# Editing a nanobody against a WGR domain-containing protein

The binder covers a largely hydrophobic patch of β-strands and adjoining loops on a WGR domain-containing protein from a Caldilineaceae bacterium. All structures and binding effects here are computed predictions, not measurements.

Target sequence: MNSYHFINHSDGHRAGRTYSVWMQPNLFGKWVVVRVHGGRSRAAVMIVTVVENREAGERLIRQICRMRALHGYDAQASHNLST

Starting nanobody: QVQLQESGGGLVQAGGSLRLSCAASGGDFRLYQMAWFRQAPGKAREFAAGIISPAGYTDYEDSVKGRFTISRDNAKNTMYLQMNSLKPEDTAVYYCAAGPLGDRAILFRPENFDYWGKGTQVTVSS

Modelled complex:
Amino acid sequence: MNSYHFINHSDGHRAGRTYSVWMQPNLFGKWVVVRVHGGRSRAAVMIVTVVENREAGERLIRQICRMRALHGYDAQASHNLST
Amino acid sequence: QVQLQESGGGLVQAGGSLRLSCAASGGDFRLYQMAWFRQAPGKAREFAAGIISPAGYTDYEDSVKGRFTISRDNAKNTMYLQMNSLKPEDTAVYYCAAGPLGDRAILFRPENFDYWGKGTQVTVSS
């Protein structure tokens, strides 16, 4: 399971903000997409979204990655996550 | 019923290393928030390092970043804190904590954790 990590290199109010997204199973065997907004010495905020299936989660992650690139985030190395 | 037991504390010289362990039993840790908090004498308990399982997302308090590494061994159901380049300021009781993941939360706040170990003393001499 891959995770995607982004850092914002713009020179505005978002400079240094981080964004992490991955998917994992929950306690009930469903898939969730987990998003963490952090950086700039702010407390990180986590948002958990239940998705219909694995493929829906992968589609959502691809959409999120595309949107982050459009908003000045540069992708960092992805990491494989164990289950 | 989650139960947490810390080990690995002790006395060490500045610049040295220690590895703390937190053995967890009685729960499913795939979606748990787990963290190490520390409390120096006369101070509030503060976040040091955290991990979200099973994905392995980690975060650290600024003063320990680059020196401490949190990890989890799924086979042993055990979380670790590798503490390198220790400083006298790291002297504290270190607590293992575990709690659920909500739909939306500020990560690694003490209020997020339902279960706490009894703590292990780490003393770093100059």
């Amino acid at each position: 399971m891959n995770s995607y990590h982004f850092i914002n290199h713009s020179d505005g109010h978002r400079a240094g903000r981080t964004y992490s997204v991955w998917m994992q199973p929950n306690l009930f065997g469903k898939w969730v997409v987990v998003r963490v907004h952090g950086g700039r010495s702010r407390a990180a905020v986590m948002i958990v979204t239940v998705v219909e299936n694995r493929e829906a989660g992968e589609r959502l992650i691809r959409q999120i990655c595309r949107m982050r690139a459009l908003h000045g985030y540069d992708a960092q190395a992805s990491h494989n996550l164990s289950t | 019923q989650v139960q947490l037991q810390e080990s690995g504390g002790g006395l060490v010289q500045a610049g040295g290393s220690l590895r703390l362990s937190c053995a967890a039993s009685g729960g499913d840790f795939r979606l748990y928030q787990m963290a190490w908090f520390r409390q120096a004498p006369g101070k509030a308990r503060e976040f040091a390092a955290g991990i979200i399982s099973p994905a392995g997302y980690t975060d650290y308090e600024d003063s320990v970043k680059g020196r401490f590494t949190i990890s989890r061994d799924n086979a042993k159901n055990t979380m670790y804190l590798q503490m390198n380049s220790l400083k006298p300021e790291d002297t504290a009781v270190y607590y293992c904590a575990a709690g659920p993941l909500g739909d939306r939360a500020i990560l690694f706040r003490p209020e997020n954790f339902d279960y706490w170990g009894k703590g292990t003393q780490v003393t770093v001499s100059s």

Residues are numbered sequentially along each chain, not by an antibody scheme. At the outset, CDR1 touches target Pro25 to Leu27, CDR2 covers target Ser20, Trp22, Gln24 and Val36, and CDR3 pairs with the target backbone from Ala44 to Val48. Every edit is to the nanobody, and each step is made on, and compared with, the running best.

## Step 1: tryptophan in place of Tyr57

Our model estimates that tryptophan in place of Tyr57 leaves binding about the same. Both rings rest on target Trp22 and Val36, so this CDR2 site seems to accept either. Packing against target Ser20 becomes a hydrogen bond, without evident gain, and Tyr57 stays.

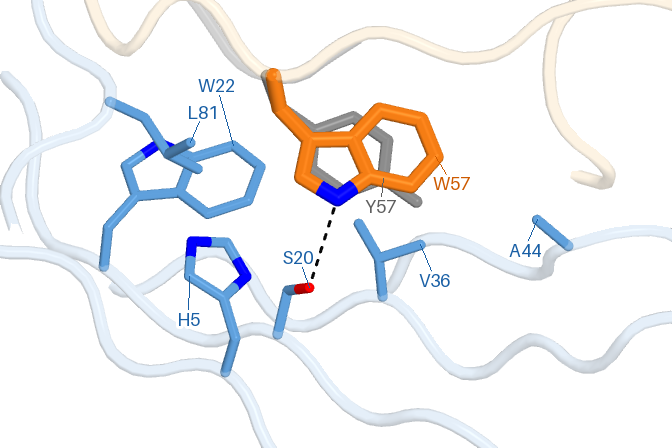
Tryptophan (new, orange) in place of Tyr57 (old, gray), with target Ser20, Trp22 and Val36 in blue. The close-ups each come from a single predicted structure, whose polar contacts are dashed; the text follows the consensus of the predictions, so the two can differ.

## Step 2: valine in place of Gly102

Against the running best, valine in place of Gly102 is predicted to make a far poorer binder. The CDR3 glycine only grazes target Met46 and Val48, and the variant cannot be placed reliably. Such slight contacts do not explain the loss, and the edit is dropped.

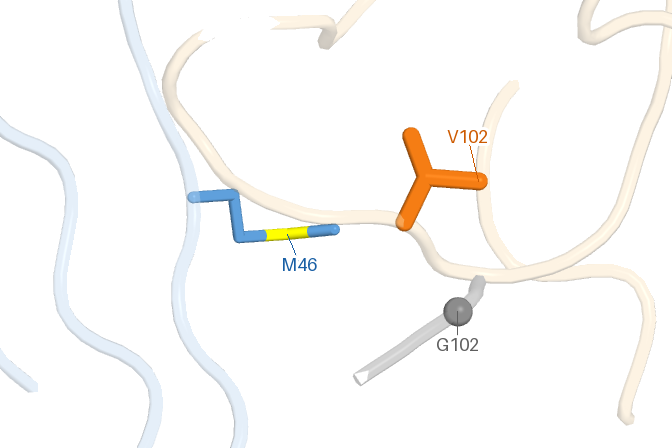
Valine in place of Gly102, overlaid on the earlier pose beside target Met46.

## Step 3: glycine in place of Ser53, threonine in place of Gly102

With glycine in place of Ser53 and threonine in place of Gly102, predicted binding tightens, and both are carried forward. The contacts do not show why: position 53 loses its backbone hydrogen bond to target Gln24, binder Leu31 leaves target Pro25, and Thr102 merely brushes target Met46 and Val48. Threonine resembles valine in shape, so bulk alone is unlikely to explain step 2.

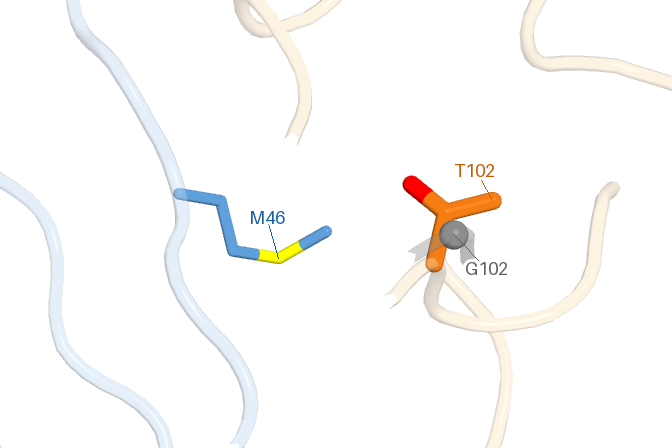
Threonine in place of Gly102, beside target Met46.

## Step 4: proline in place of Ala55

Introduce proline in place of Ala55 and little shift in binding is expected. The CDR2 proline keeps alanine's contact with target Trp22 and adds target Met1 to Ser3 and Leu81. Binder Arg30 gains a backbone hydrogen bond to target Gln24 and Leu31 regains target Pro25, but binder Pro54 leaves Gln24. The wider footprint brings no clear benefit, so Ala55 stays.

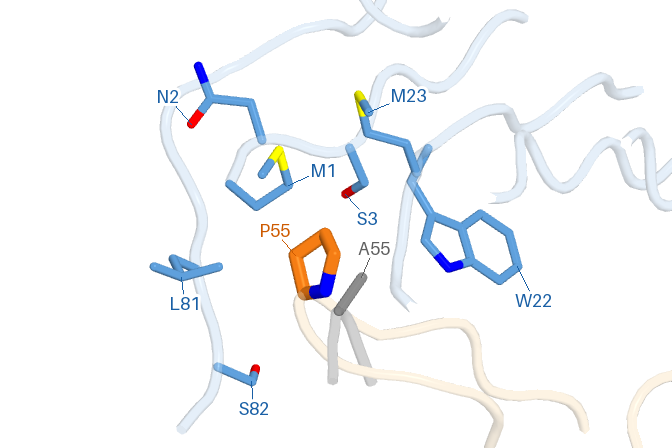
Proline in place of Ala55, with target Met1, Asn2, Ser3, Trp22 and Leu81.

## Step 5: asparagine in place of Asp103

The model estimates that asparagine in place of Asp103 hardly changes binding. Either residue bonds to target Val48 backbone to backbone, which probably makes the charge dispensable in this design. Binder Leu101 also reaches target Val34. Asp103 is retained.

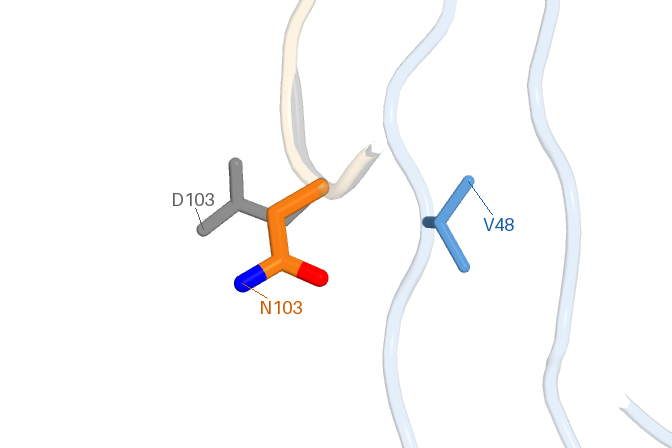
Asparagine in place of Asp103, beside target Val48.

## Step 6: valine in place of Ile52, tyrosine in place of Arg104

Relative to the running best, valine in place of Ile52 with tyrosine in place of Arg104 is predicted to bind far more poorly. Ile52 lies against target Trp22 and Arg104 against target Ile47, but the variant has no dependable pose. Shortening the first or putting a rigid ring at the second could be responsible. Neither edit is kept.

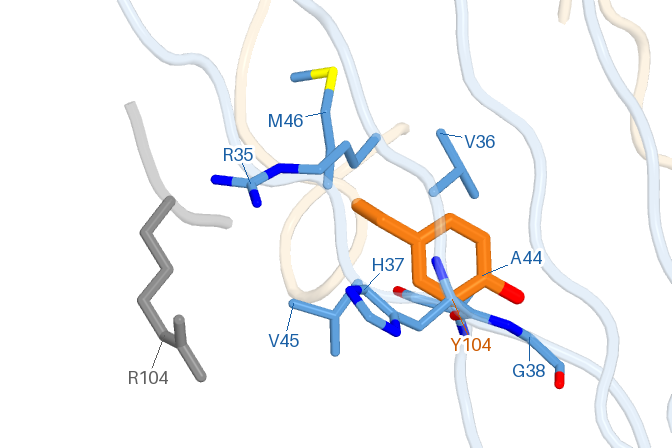
Tyrosine in place of Arg104, overlaid on the earlier pose near target Val36, Val45 and Met46.

## Step 7: phenylalanine in place of Ile106 and Leu107

As for phenylalanine in place of both Ile106 and Leu107, the variant is predicted to bind more loosely. The rings add packing on target Ala43 and Val45, and the backbone bond to target Ala44 moves from position 107 to 106. Binder Asp103 and Ala105 lose their backbone bonds to target Val48 and Met46, suggesting that the added bulk disturbs strand pairing. Both edits are dropped.

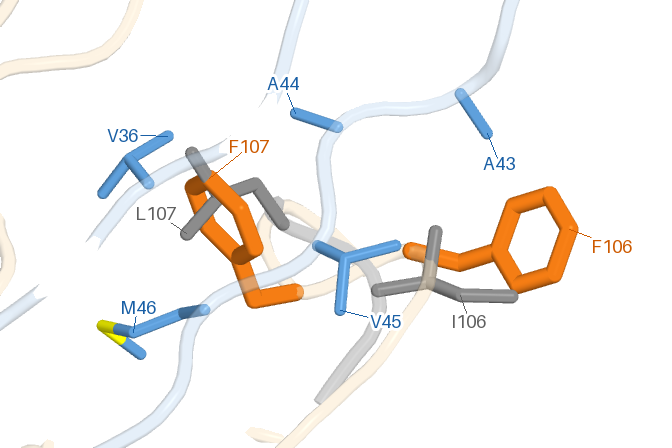
Phenylalanine in place of Ile106 and Leu107, with target Val36 and Ala43 to Met46.

## Step 8: tryptophan in place of Tyr32 and Arg104

Put tryptophan in place of both Tyr32 and Arg104 and a steep decline in binding is predicted. The original residues touch target Leu27 and Ile47, respectively, while the variant finds no trustworthy placement. A ring at 104 is again suspect, though the larger CDR1 residue may contribute. The running best stands.

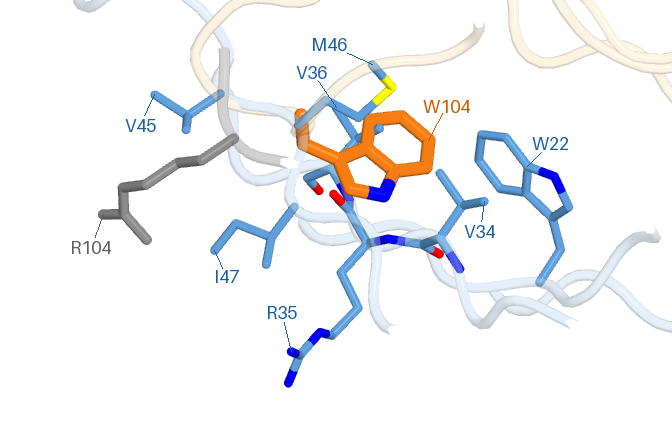
Tryptophan in place of Arg104, overlaid on the earlier pose near target Val34, Met46 and Ile47.

## Step 9: valine in place of Pro54

Our model estimates that valine in place of Pro54 boosts binding, and it is carried forward. Valine still rests against target Gln24 and adds a backbone hydrogen bond to it, plausibly because it has the amide hydrogen that proline lacks. In CDR3, Arg104 gains a backbone bond to target Met46, while Asp103 now packs against target Val48 and bonds to its backbone through the side chain.

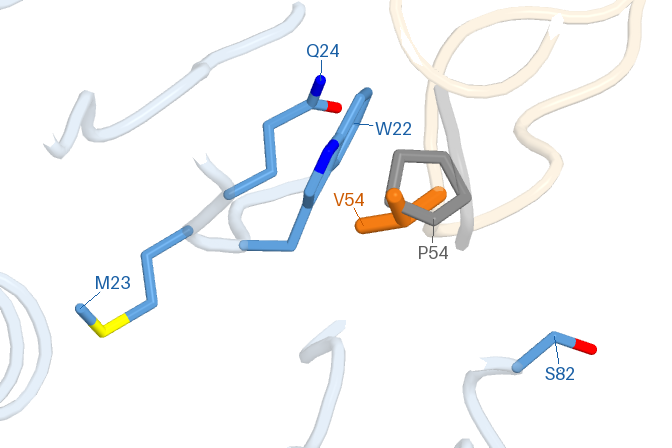
Valine in place of Pro54, with target Trp22, Met23, Gln24 and Ser82.

## Step 10: leucine in place of Arg30, proline in place of Ala55

Against the running best, leucine in place of Arg30 with proline in place of Ala55 is predicted to make a much poorer binder. Position 30 trades a hydrogen bond with the target Thr83 backbone for one from its own backbone to target Gln24, and position 55 leaves target Trp22. The pose shifts, separating binder Val54 from Gln24 and Tyr57 from target Ser20. This loosening of CDR2 may explain the loss, and both edits are dropped.

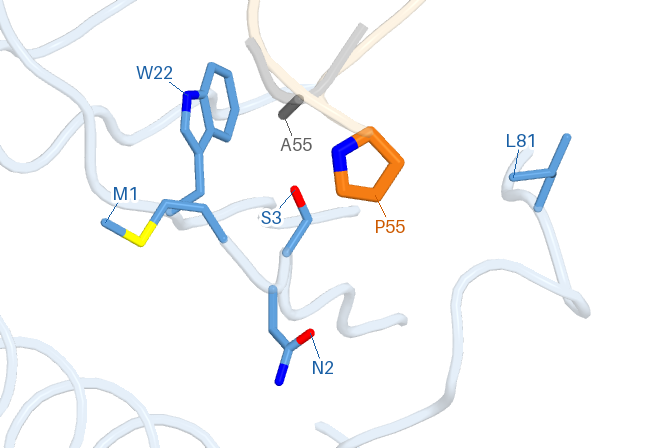
Proline in place of Ala55, with target Ser3, Trp22 and Leu81.

## Step 11: glycine in place of Leu31, proline in place of Ala55, arginine in place of Ala105

With glycine in place of Leu31, proline in place of Ala55 and arginine in place of Ala105, predicted binding is far looser. Gly31 has no side chain to cover target Leu27, Pro55 meets target Ser3 instead of Trp22, and position 105 loses its backbone bond to target Met46. Binder Val54 and Tyr57 again leave target Gln24 and Ser20. All three loops suffer, so no single edit can be blamed, and none is kept.

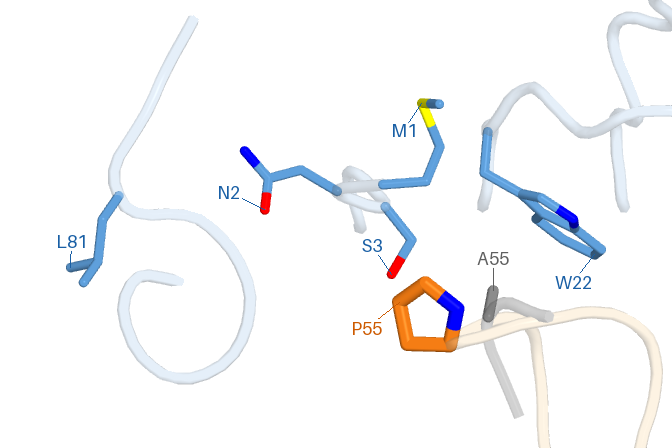
Proline in place of Ala55, near target Met1 to Ser3, Trp22 and Leu81.

## Step 12: glutamine in place of Val54, tyrosine in place of Arg104

Introduce glutamine in place of Val54 and tyrosine in place of Arg104, and a large decline in binding is expected. The replaced residues make backbone bonds to target Gln24 and Met46, and the variant's placement is uncertain. The result echoes the earlier rings at 104, although glutamine's share is unknown. Both edits are discarded.

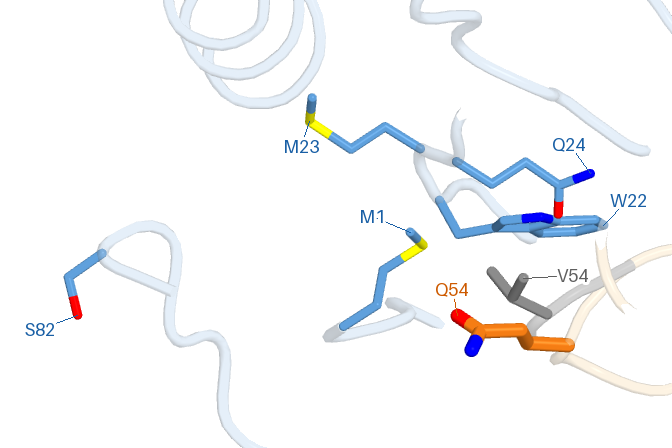
Glutamine in place of Val54, with target Trp22, Met23, Gln24 and Ser82.

## Step 13: proline in place of Gly53, serine in place of Thr102, threonine in place of Ile106

The model estimates that proline in place of Gly53, serine in place of Thr102 and threonine in place of Ile106 together greatly diminish binding. The original residues only skim the target, and no reliable pose emerges. The cause may lie in loop shape, which proline strongly restricts, but the contacts cannot tell. None is kept.

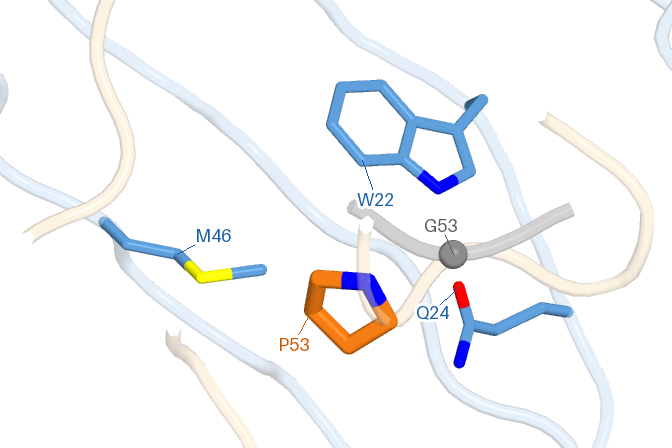
Proline in place of Gly53, with target Trp22, Gln24 and Met46.

## Step 14: proline in place of Ala55

Compared with the running best, proline in place of Ala55 is predicted to give a poorer binder. It exchanges target Trp22 for Leu81, and although binder Leu31 gains target Pro25, Val54 loses both its bond and its packing with target Gln24. The edit was neutral beside Pro54 in step 4, so it probably costs more now that there is a hydrogen bond to disrupt. Ala55 stays.

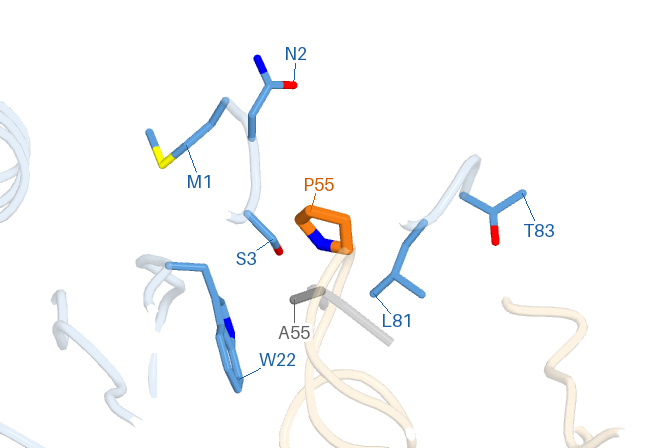
Proline in place of Ala55, with target Trp22, Leu81 and Thr83.

## Step 15: proline in place of Val54, tryptophan in place of Tyr57, asparagine in place of Asp103

With proline in place of Val54, tryptophan in place of Tyr57 and asparagine in place of Asp103, the binder is predicted to hold more loosely. Pro54 forfeits the bond to target Gln24, Trp57 bonds to target Ser20, and Asn103 keeps only a backbone link to target Val48. The latter two edits were neutral alone in earlier designs, making the reversal of step 9 the likeliest cause. The set is dropped.

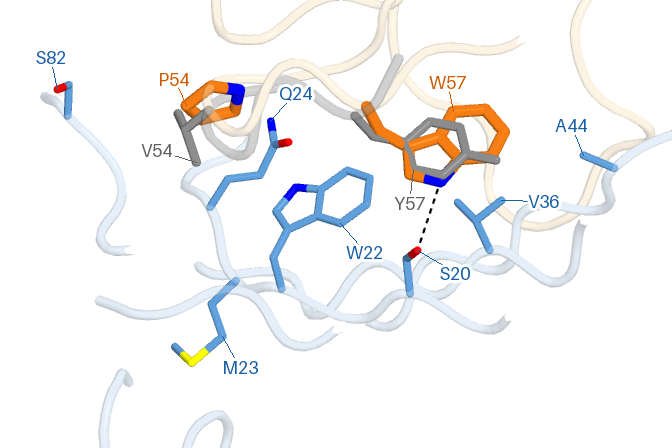
Tryptophan in place of Tyr57 and proline in place of Val54, with target Ser20, Trp22, Gln24 and Val36.

## Step 16: serine in place of Gly53, aspartate in place of Ala55

Put serine in place of Gly53 and aspartate in place of Ala55, and a sharp decline in binding is predicted. Gly53 skims target Trp22 and Gln24, Ala55 rests on Trp22, and the variant cannot be placed with confidence. Burying a negative charge against that ring may be costly, but the edits are not separated. Neither is kept.

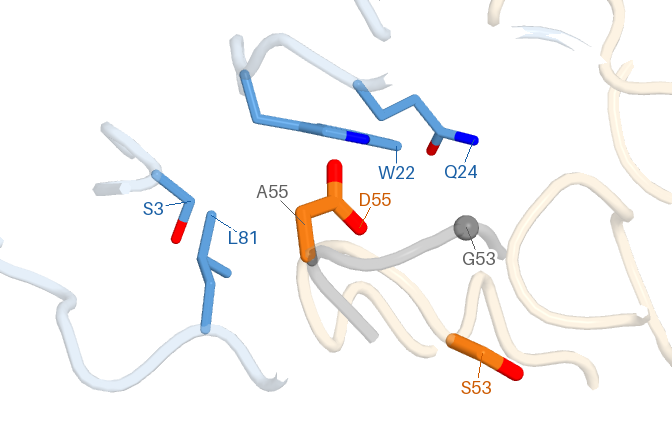
Aspartate in place of Ala55 and serine in place of Gly53, overlaid on the earlier pose near target Trp22 and Gln24.

## Step 17: glycine in place of Tyr57, lysine in place of Asp103

Our model estimates that glycine in place of Tyr57 with lysine in place of Asp103 greatly weakens binding. No dependable pose results. Glycine removes the ring covering target Ser20, Trp22 and Val36, while lysine cannot accept a hydrogen bond from the target Val48 backbone as aspartate can. Either could matter, and both are dropped.

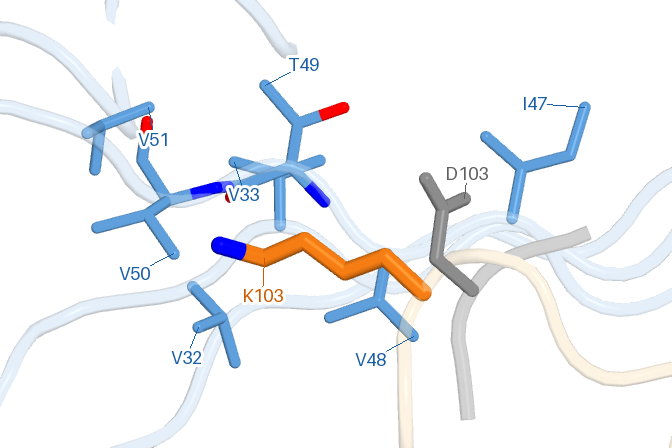
Lysine in place of Asp103, overlaid on the earlier pose near target Ile47 to Val51.

## Step 18: tryptophan in place of Tyr57, asparagine in place of Arg104, arginine in place of Ala105

Against the running best, tryptophan in place of Tyr57, asparagine in place of Arg104 and arginine in place of Ala105 are predicted to make a better binder. All three are carried forward. Trp57 bonds to target Ser20 while covering Trp22 and Val36. Asn104 keeps the backbone bond to target Met46 and adds packing there, whereas Arg105 loses its own bond to Met46. Binder Val54 reaches target Leu81, and Asp103 stops packing against target Val48. A compact residue may suit position 104, but no edit can be credited alone.

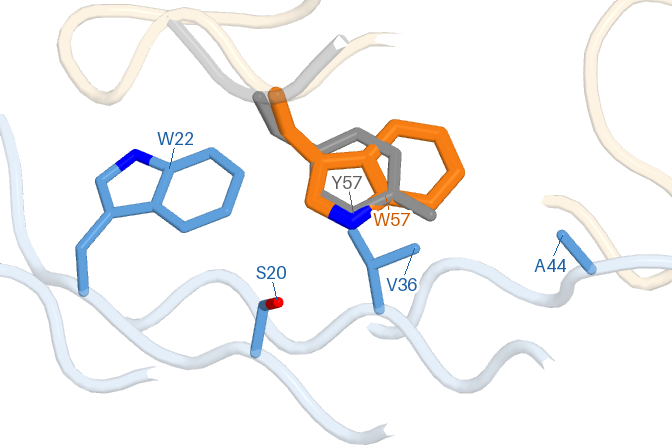
Tryptophan in place of Tyr57, with target Ser20, Trp22, Val36 and Ala44.

## Step 19: serine in place of Leu31, glutamine in place of Tyr32, proline in place of Ile106

As for serine in place of Leu31, glutamine in place of Tyr32 and proline in place of Ile106, predicted binding is looser. Ser31 leaves target Leu27 and takes over binder Arg30's backbone bond to target Gln24, while Gln32 still touches Leu27. Pro106 withdraws from target Ala43, and binder Val54 and Leu101 leave target Leu81 and Gln24. The lost packing seems to outweigh new CDR3 contacts along target Met46 to Val48. None of the edits is kept.

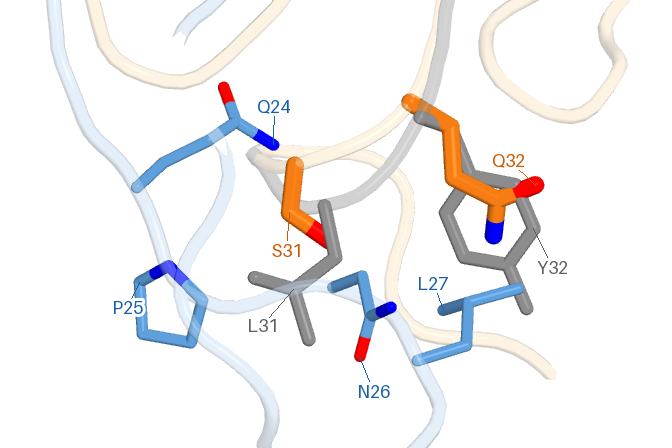
Serine in place of Leu31 and glutamine in place of Tyr32, with target Gln24 to Leu27.

## What this target wants from a binder

The overall best comes from step 18 and carries Gly53, Val54, Trp57, Thr102, Asn104 and Arg105. It is predicted to bind far better than the starting nanobody, with moderate confidence in the modelled interface.

Final nanobody: QVQLQESGGGLVQAGGSLRLSCAASGGDFRLYQMAWFRQAPGKAREFAAGIIGVAGWTDYEDSVKGRFTISRDNAKNTMYLQMNSLKPEDTAVYYCAAGPLTDNRILFRPENFDYWGKGTQVTVSS

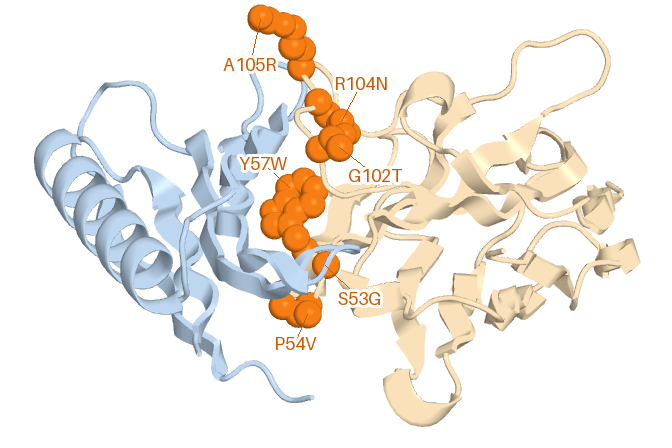
The final complex, with the target pale blue, the binder pale orange and the changed side chains as orange spheres.

In CDR2, the predictions favor nonpolar cover for target Trp22: Ile52, a small Ala55 and an aromatic residue at 57 that also reaches target Val36. Valine at 54, with its backbone free to bond to target Gln24, is the best-supported single edit. Proline is disfavored at 54, and at 55 once Val54 is present.

In CDR3, they favor preserving hydrogen bonds to the target backbone at Val48, Met46 and Ala44, made by binder Asp103, Asn104 and Leu107, with aliphatic side chains at 101, 106 and 107. In CDR1, they favor keeping Leu31 and Tyr32 against target Leu27. Gly53 and Thr102 are supported only as a pair, and valine alone at 102 is strongly disfavored.

The predictions also count against rings at 104, paired phenylalanines at 106 and 107, aspartate at 55, and stripping the side chain from 31 or 57, although these were tried only in combinations.